# Nanobody substitutions against a bacterial TIR domain

The target was a TIR domain-containing protein from Pseudomonadota.

Target sequence: MSLLTEAEVIARSRTVSRQSNIFKSTASTQVYDVFLSHSSNEPLEIIYGIKGYLEDANLTVYIDKVDDPQLSPDHVTPETAEILRMRMKSSKSLLYVYSRHSTKSRWMPWELGYFDALRGSVGILPVTQYAQSEFKGEEYLGLYPYADLALVKNSTRKQLWINRSASEYADLSGWVKGTEKIRRR

Starting nanobody, numbered sequentially along its chain: EVQVVESGGGLVQPGGSLRLSCAASGFGDLFGIFLLGWYRQAPGNQHERVAIISGSGRTLYPDSVKGRFTISRDNAKNTGYLQMNSLKSEDTAVYYCATGLFPGDPDDYAYWGQGTQVTVSS

Here is the predicted structure of the unmutated complex.
Amino acid sequence: MSLLTEAEVIARSRTVSRQSNIFKSTASTQVYDVFLSHSSNEPLEIIYGIKGYLEDANLTVYIDKVDDPQLSPDHVTPETAEILRMRMKSSKSLLYVYSRHSTKSRWMPWELGYFDALRGSVGILPVTQYAQSEFKGEEYLGLYPYADLALVKNSTRKQLWINRSASEYADLSGWVKGTEKIRRR
Amino acid sequence: EVQVVESGGGLVQPGGSLRLSCAASGFGDLFGIFLLGWYRQAPGNQHERVAIISGSGRTLYPDSVKGRFTISRDNAKNTGYLQMNSLKSEDTAVYYCATGLFPGDPDDYAYWGQGTQVTVSS
């Protein structure tokens, strides 16, 4: 099993359609599979690469930098918090992008805590500079399962997984949609 | 004013038990969004995370206390707890309750208590 690398994600971003249908829904219905929580400093290539991998798994993704560019990532207001609450209520899950471009962010910790309390379907999406087989996050990020891209057994096909450990995991798409739970294997 | 206050420390013999409490105030309805953590510091050492619990009940323990310590919370009472069983002399420390979006983070959103002494000796 291997965590996503910047090189893989950037390469994937080059084949993601930048002209895909515009995310037009802002209603409080659950129109997104994934709320993608990311730092304001995250490069667009990383964000689009992640979008591509999630769409390969047939997951719809909310990305505030793309879908609500009017939000200020450095300025938290009551109005901004309300918009984020609406988008999170419209989402089945939250993935927290953890990379070397992540810095202390007013949004990301709040989004993670709020969504965990709301639905509990939260996970960490590590993007590493170099290949790694396991996420050993900062002391508190170990509370949450983490996503990786790994081979399907006896196959050359890769898919996204959500893991609590090397022996405790589920298909990411099934976990997001509520059809599969993380379990010991 | 947001604050947390620990209680329940004391002197106990090896193999004994203690239950620490963390009373949080000033959070209103939002306590459940915050992580709650227990940390300890023995003389000459840095803070060590002993347990952490999310608002939805996810927990994390280091190997040094796993199986012996249990963190819990009651969000309706804005209170957290640390049940410490099978105590060893190595558990002697000042125990701190911390709550925030990232408990133990020195920047924003971290609220620390003053600490409660736990002493394990025969």
């Amino acid at each position: 099993m291997s965590l996503l690398t910047e090189a893989e994600v950037i390469a994937r971003s080059r084949t993601v359609s930048r002209q895909s249908n515009i995310f037009k829904s802002t209603a409080s219905t659950q129109v997104y599979d994934v709320f993608l929580s990311h730092s304001s400093n995250e490069p667009l290539e990383i964000i689009y690469g992640i979008k591509g991998y999630l769409e390969d798994a047939n997951l719809t993704v909310y990305i505030d930098k793309v879908d609500d560019p009017q939000l200020s990532p450095d300025h938290v207001t009551p109005e901004t918090a309300e918009i984020l609450r609406m988008r999170m209520k419209s989402s089945k899950s939250l993935l927290y992008v953890y990379s070397r471009h992540s810095t202390k962010s007013r949004w990301m910790p709040w989004e993670l805590g709020y969504f965990d309390a709301l639905r509990g379907s939260v996970g960490i999406l590590p993007v590493t500079q170099y290949a790694q087989s396991e996420f050993k996050g900062e002391e508190y990020l170990g509370l949450y399962p983490y996503a990786d891209l790994a081979l399907v057994k006896n196959s050359t096909r890769k898919q996204l997984w959500i893991n609590r450990s090397a022996s405790e995991y589920a298909d990411l798409s099934g976990w997001v949609k509520g059809t599969e739970k993380i379990r010991r294997r | 004013e947001v604050q947390v206050v620990e209680s329940g420390g004391g002197l106990v013999q090896p193999g004994g038990s203690l239950r620490l409490s963390c009373a949080a105030s000033g959070f209103g309805d939002l306590f459940g969004i915050f992580l709650l953590g227990w940390y300890r510091q023995a003389p000459g050492n840095q803070h060590e995370r002993v347990a952490i619990i999310s608002g939805s009940g996810r927990t994390l323990y280091p190997d040094s206390v796993k199986g012996r310590f249990t963190i819990s919370r009651d969000n309706a009472k804005n209170t957290g707890y640390l049940q410490m069983n099978s105590l060893k002399s190595e558990d002697t420390a000042v125990y701190y309750c911390a709550t925030g979006l990232f408990p133990g983070d020195p920047d924003d959103y971290a609220y620390w208590g003053q600490g409660t002494q736990v002493t394990v000796s025969s």

The structures and binding effects described here, however plausible, were computed rather than measured.

## CDR2 and its neighbours

The first candidate changed the binder's S to R at position 54 and D to Y at position 105. We'd expect this variant to bind far more weakly than the starting design, which remained the baseline. S54 had hydrogen-bonded to target D116, and D105, in CDR3, had formed a salt bridge with target K104. Arginine may have been too long for the serine's place, and tyrosine lacked the aspartate's charge, but no reliable pose emerged to support either explanation.

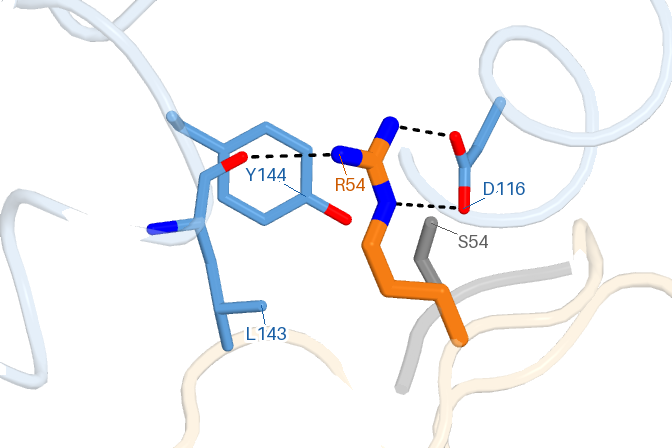
S to R at position 54 is shown near target D116, L143 and Y144, with the old side chain gray, the new one orange and target residues blue. The close-ups each come from a single predicted structure, whose polar contacts are dashed; only those that persist from model to model count as bonds in the text.

Following G to E at position 55 and L to Y at position 60, the binder was predicted to hold the target far less tightly, so the baseline stood. G55 had grazed target D116, while L60 had rested against target G142 and L143. The variant could not be placed with confidence. A glutamate near D116 might have been repelled, or the tyrosine might have fitted poorly.

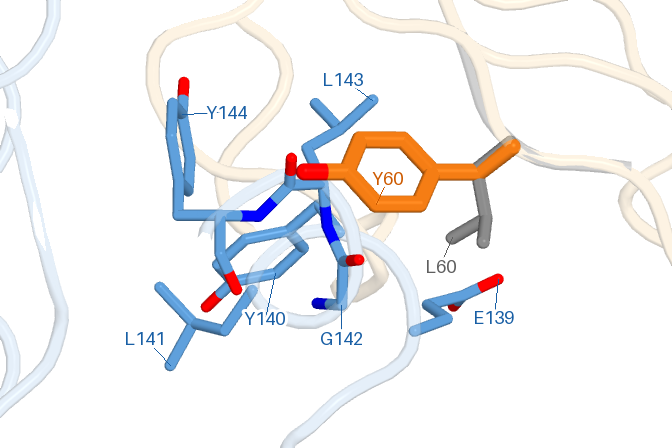
L to Y at position 60 is laid onto the baseline pose beside target G142 and L143.

The candidate with L to I at position 35 and R to W at position 58 looked like a far worse binder in the predictions and was dropped. L35 had lain against target Y140 and L143. R58 had formed a salt bridge with target D116, hydrogen-bonded to the backbone of target G120 and leaned on target L143 and Y144. Although the new pose was uncertain, tryptophan could not have supplied that salt bridge, a plausible cost.

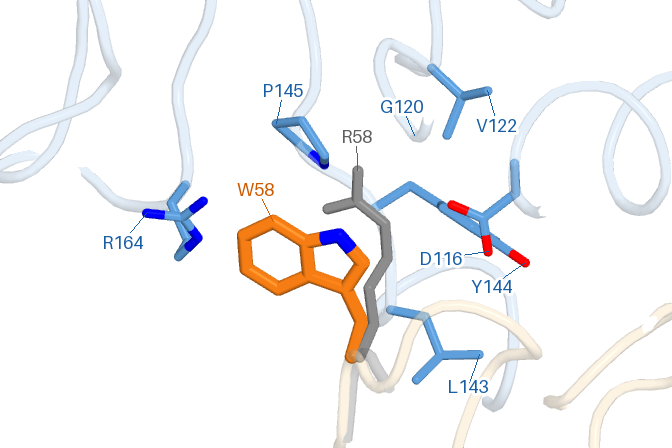
R to W at position 58 is laid onto the baseline pose among target D116, G120, L143 and Y144.

## The CDR1 edge and the adjoining loops

The sequence containing G to P at position 32 bound the target more tightly in the modelling and became the baseline. Glycine had brushed target A117, and proline brushed both G113 and A117 on that helix. Such light contacts hardly explained the gain. Proline restricts the backbone, so it may have steadied CDR1 in a shape suited to binding.

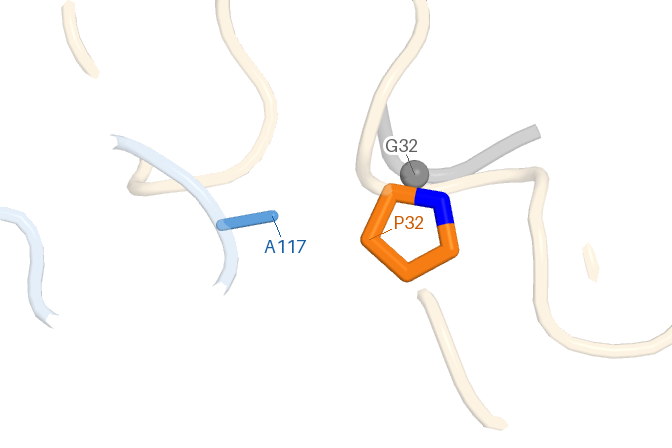
G to P at position 32 is shown beside target A117.

Together, R to N at position 58, L to H at position 60 and L to W at position 101 were predicted to render the binder far less potent, and none was kept. In the baseline, R58 had paired with target D116, L60 had met target L143, and L101 had skimmed target P109 and W110. No dependable pose showed what replaced these contacts. Losing the arginine's charge and reach was one possible cause.

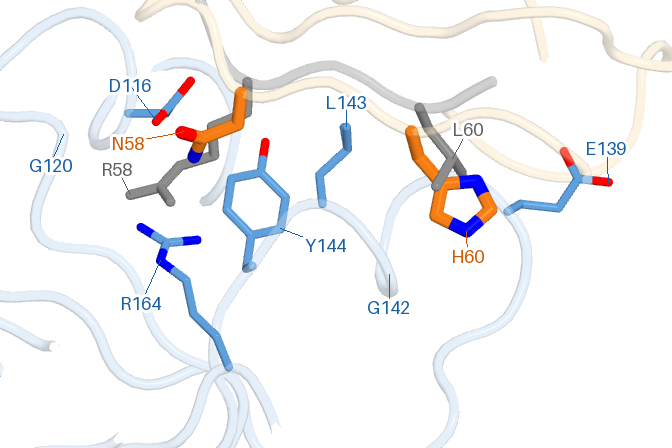
R to N at position 58 and L to H at position 60 appear near target D116, G120 and L143.

For the candidate with L to D at position 30 and G to R at position 104, we'd expect much stronger binding, and it became the new baseline. Position 30 made no lasting target contact before or after. In CDR3, G104 had only grazed target E139, whereas R104 lay against target Y140. Arginine's flat, charged end suits aromatic rings and acidic surroundings, both offered by this target loop. That may have helped, but neither substitution was tested alone.

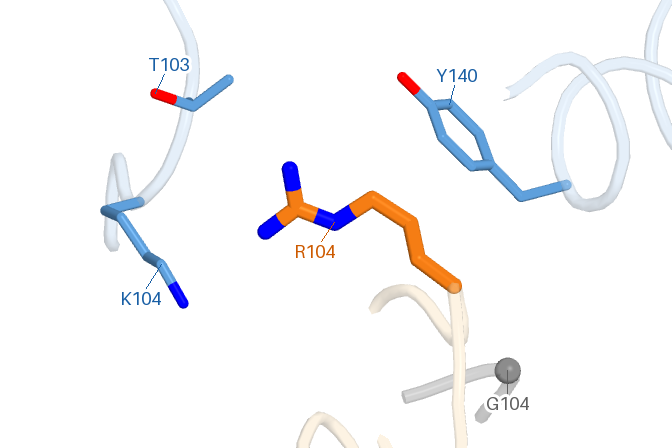
G to R at position 104 appears near target K104 and Y140, with the old binder laid onto the new pose.

## CDR3 and CDR2 along the target helix and loop

Following S to E at position 56 and R to E at position 104, the binder was expected to bind far less tightly, and the baseline was retained. S56 had hydrogen-bonded to target D116 through both backbone and side chain, and R104 had rested on target Y140. The new contacts were unresolved, but the glutamates could have met repulsion near target D116 and E139.

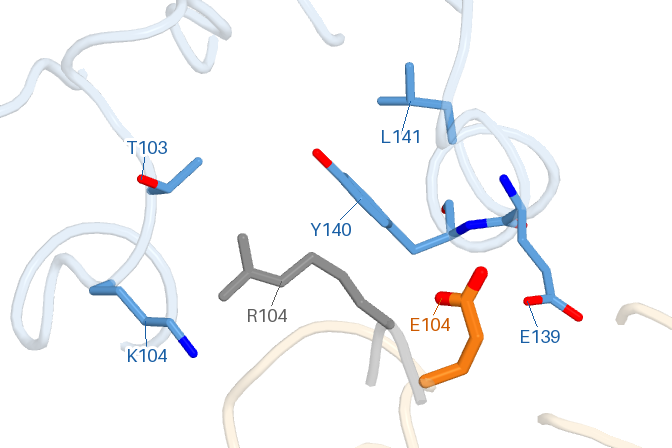
R to E at position 104 is laid onto the baseline pose near target E139 and Y140.

With F to D at position 102 and R to P at position 104, the modelled candidate looked like a much worse binder and was set aside. F102 had nestled among target P109, L112, Y140 and Y144, with R104 also against Y140. No convincing pose was found. Burying an aspartate in that largely hydrophobic patch would probably be costly, and proline may have distorted the loop.

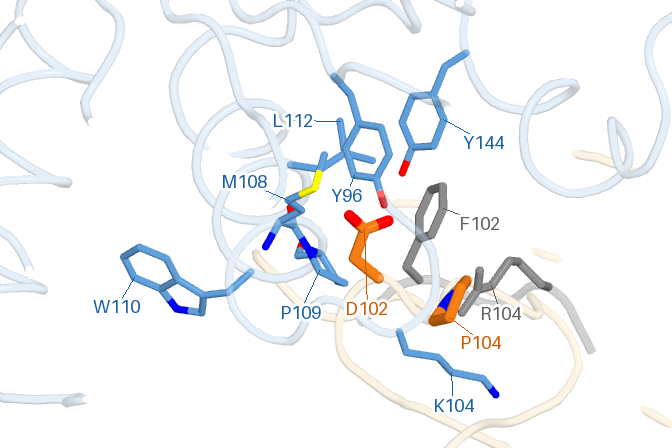
F to D at position 102 and R to P at position 104 are laid onto the baseline pose near target P109, L112 and Y144.

The sequence containing only L to V at position 101 was computed to bind far more loosely, so leucine stayed. Valine still touched target P109 and W110, as leucine had. Elsewhere, target Y140 lost its contact with binder F102 and gained one with binder I52. The shorter side chain, branched next to the backbone, may have changed how CDR3 sat.

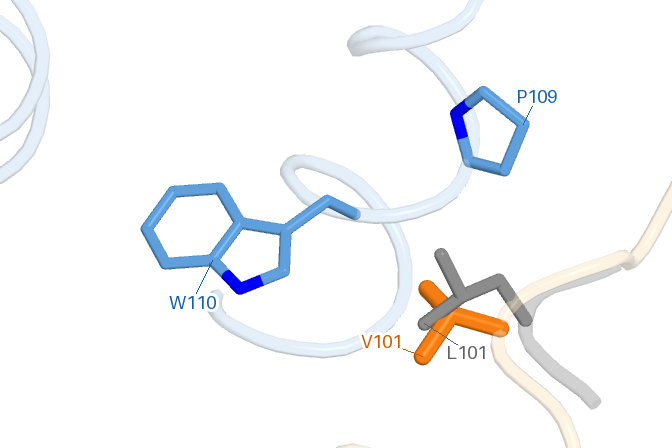
L to V at position 101 is shown against target P109 and W110.

Combining S to Y at position 54, S to T at position 56 and R to Y at position 58 was predicted to make binding far less potent, leaving the baseline in place. Each original residue had engaged target D116, the serines by hydrogen bonds and the arginine by a salt bridge. The replacements all carried hydroxyl groups, yet gave no trustworthy pose. Size, geometry and charge probably mattered beyond the mere ability to hydrogen-bond.

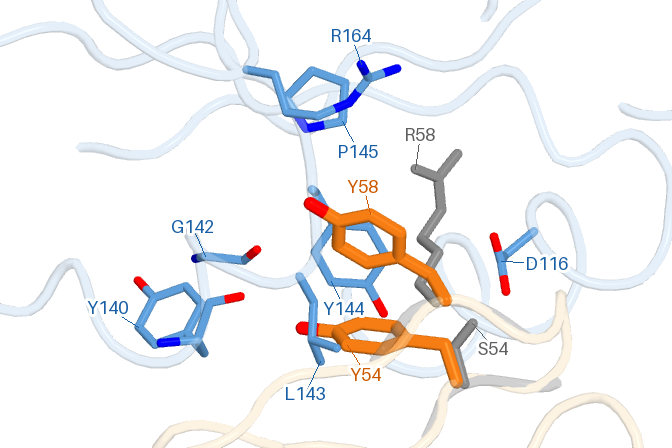
S to Y at position 54 and R to Y at position 58 are laid onto the baseline pose near target D116, L143 and Y144.

For R to N at position 58 with L to P at position 101, we'd expect much weaker binding, and the pair was not carried forward. N58 kept the contact with target L143 but lost those with D116, G120 and Y144. P101 only skimmed target P109, where leucine had pressed against both P109 and W110. The pose shifted, and target Y140 again traded binder F102 for I52. Either substitution could have been responsible.

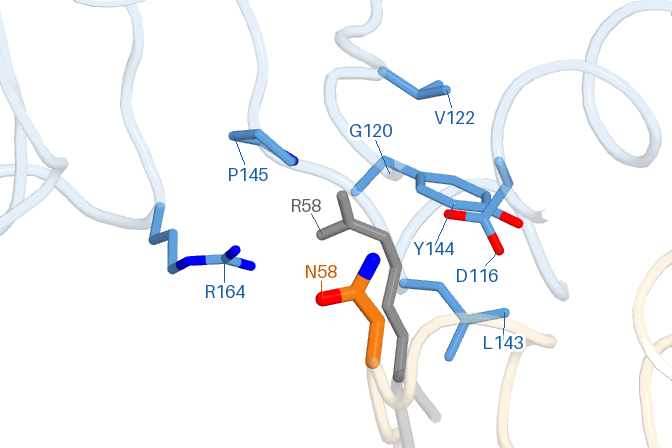
R to N at position 58 is shown with target D116, G120, L143 and Y144.

Following I to F at position 33 and S to R at position 56, predicted binding was far less tight, and the baseline held. I33 had fitted against target G113 and Y114, and S56 against target D116. Both replacements were larger and may have crowded the helix, although the variant's placement was too uncertain to tell.

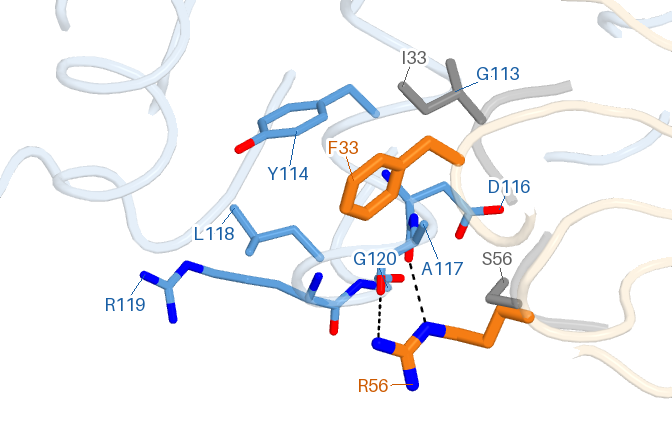
I to F at position 33 and S to R at position 56 appear near target G113, Y114 and D116.

## Hydrophobic contacts across the interface

The candidate with F to V at position 102 looked like neither a better nor a worse binder in the predictions, so the baseline was unchanged. Phenylalanine had contacted target P109, L112, Y140 and Y144, whereas valine met target L112 and L141. A smaller hydrophobic residue apparently found enough alternative packing to do without the ring.

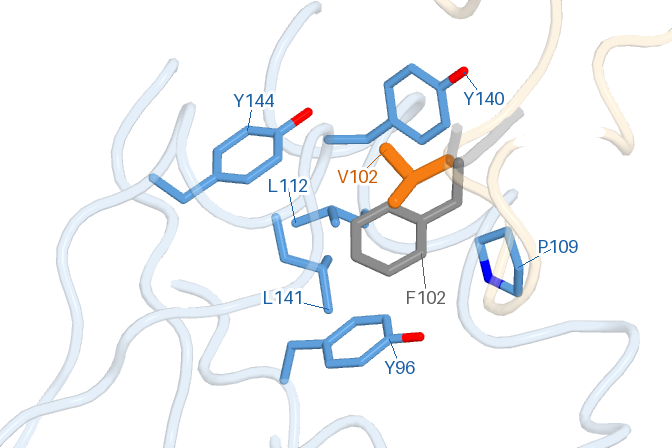
F to V at position 102 is shown among target P109, L112, Y140, L141 and Y144.

The sequence containing P to L at position 32, L to M at position 35 and S to I at position 54 was modelled as binding far more loosely and was discarded. P32 had lightly touched target G113 and A117, L35 had met target L143, and S54 had hydrogen-bonded to target D116. With no reliable new pose, the loss of serine's hydroxyl and of proline's rigidity remained only possible explanations.

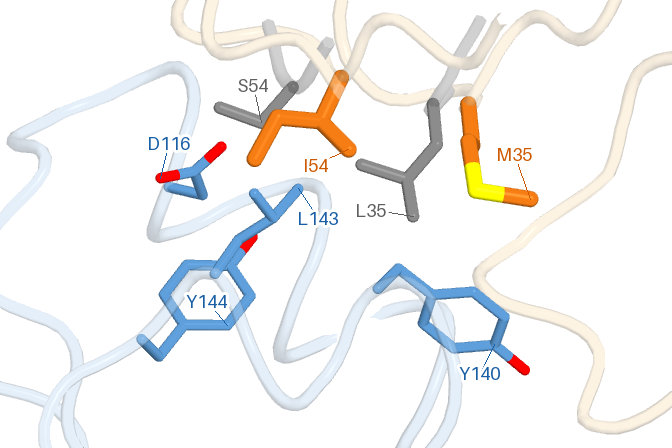
S to I at position 54 and L to M at position 35 appear near target D116, Y140 and L143.

Changing F to Y at position 102 was predicted to leave the binder about as potent as the baseline, which was kept. Tyrosine preserved phenylalanine's contacts, reached target G113, and added a backbone hydrogen bond with target Y140 and a hydrogen bond to target Y144. Meanwhile, binder L101 lost its packing against target W110. That loss, or the cost of taking a hydroxyl out of water, may have cancelled the benefit.

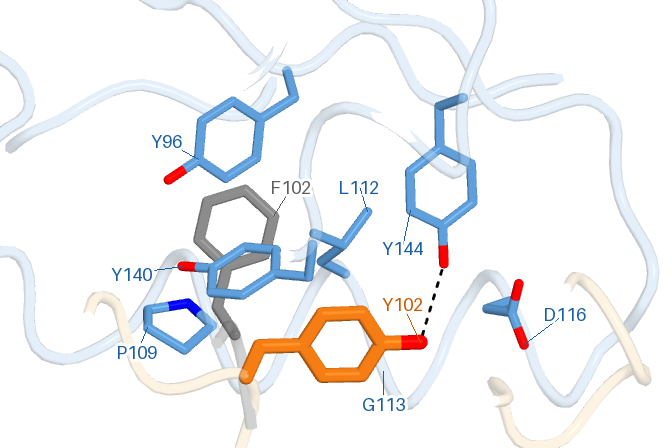
F to Y at position 102 is shown with target G113, Y140 and Y144.

For L to I at position 101, we'd expect binding far weaker than the baseline's, so leucine again stayed. Both isomers lay against target P109 and W110, and the contacts did not explain the difference. Isoleucine shares valine's branching next to the backbone, which suggested that this position was sensitive to shape as well as hydrophobicity.

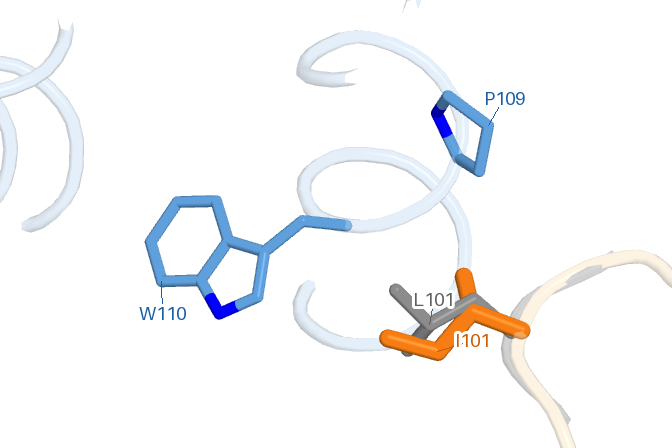
L to I at position 101 is shown beside target P109 and W110.

Following F to Y at position 34, L to W at position 60 and G to F at position 100, the binder was predicted to bind more tightly and became the baseline. Positions 34 and 100 had no persistent target contact before or after. L60 had touched target G142, whereas W60 rested on target L141.

The pose also shifted. Binder I33 gained target W110, framework residue R49 gained target L141, and binder F102 exchanged target Y140 for R106. Binder L35 and I52 both lost target L143. The broad tryptophan ring may have suited the target's leucine, or the other substitutions may have reshaped the loops from within, so the gain could be credited only to the set.

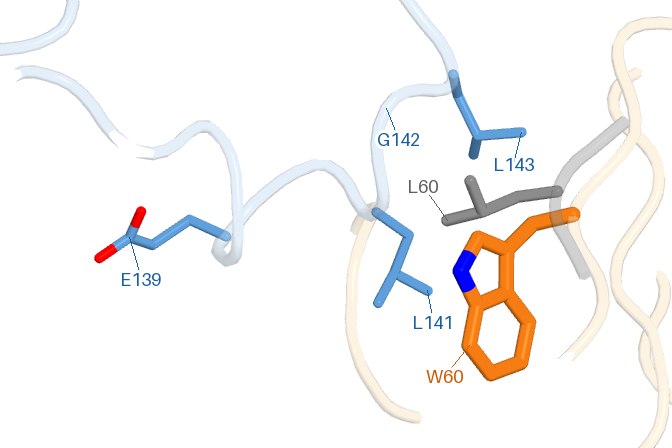
L to W at position 60 is shown near target L141, G142 and L143.

## The whole interface

This last baseline was the best design overall, with predicted binding far stronger than the start's. It carried L to D at position 30, G to P at position 32, F to Y at position 34, L to W at position 60, G to F at position 100 and G to R at position 104.

Final sequence: EVQVVESGGGLVQPGGSLRLSCAASGFGDDFPIYLLGWYRQAPGNQHERVAIISGSGRTWYPDSVKGRFTISRDNAKNTGYLQMNSLKSEDTAVYYCATFLFPRDPDDYAYWGQGTQVTVSS

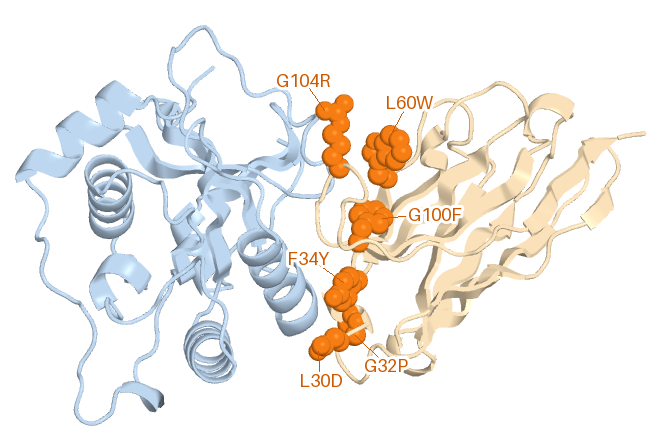
The final complex shows the target in pale blue and the binder in pale orange, with side chains that differ from the start as orange spheres.

In the confidently modelled final interface, binder S54, S56 and R58 surrounded target D116. The predictions favored small hydrogen-bonding side chains at 54 and 56 and a long, positive one at 58. Every candidate that altered them fared far worse, although none changed just one residue.

Along the target helix, the predictions favored hydrophobic packing, with binder I33 against target W110, G113 and Y114, and binder L101 against target R106 and W110. Single substitutions gave the clearest support for leucine at 101 and proline at 32. Position 102 accepted phenylalanine, tyrosine or valine, at least before the final shift in pose. At the target's E139 to Y144 loop, the favored design offered P103 against target Y140 and Y144, a large aromatic W60 against target L141 and a positive R104 beside target E139. The last two were supported only together with their companion substitutions.

The predictions argued against valine or isoleucine at binder position 101 and, less directly, against acidic residues at 55, 56, 102 or 104, bulky replacements for the serines at 54 and 56, and loss of the arginine at 58.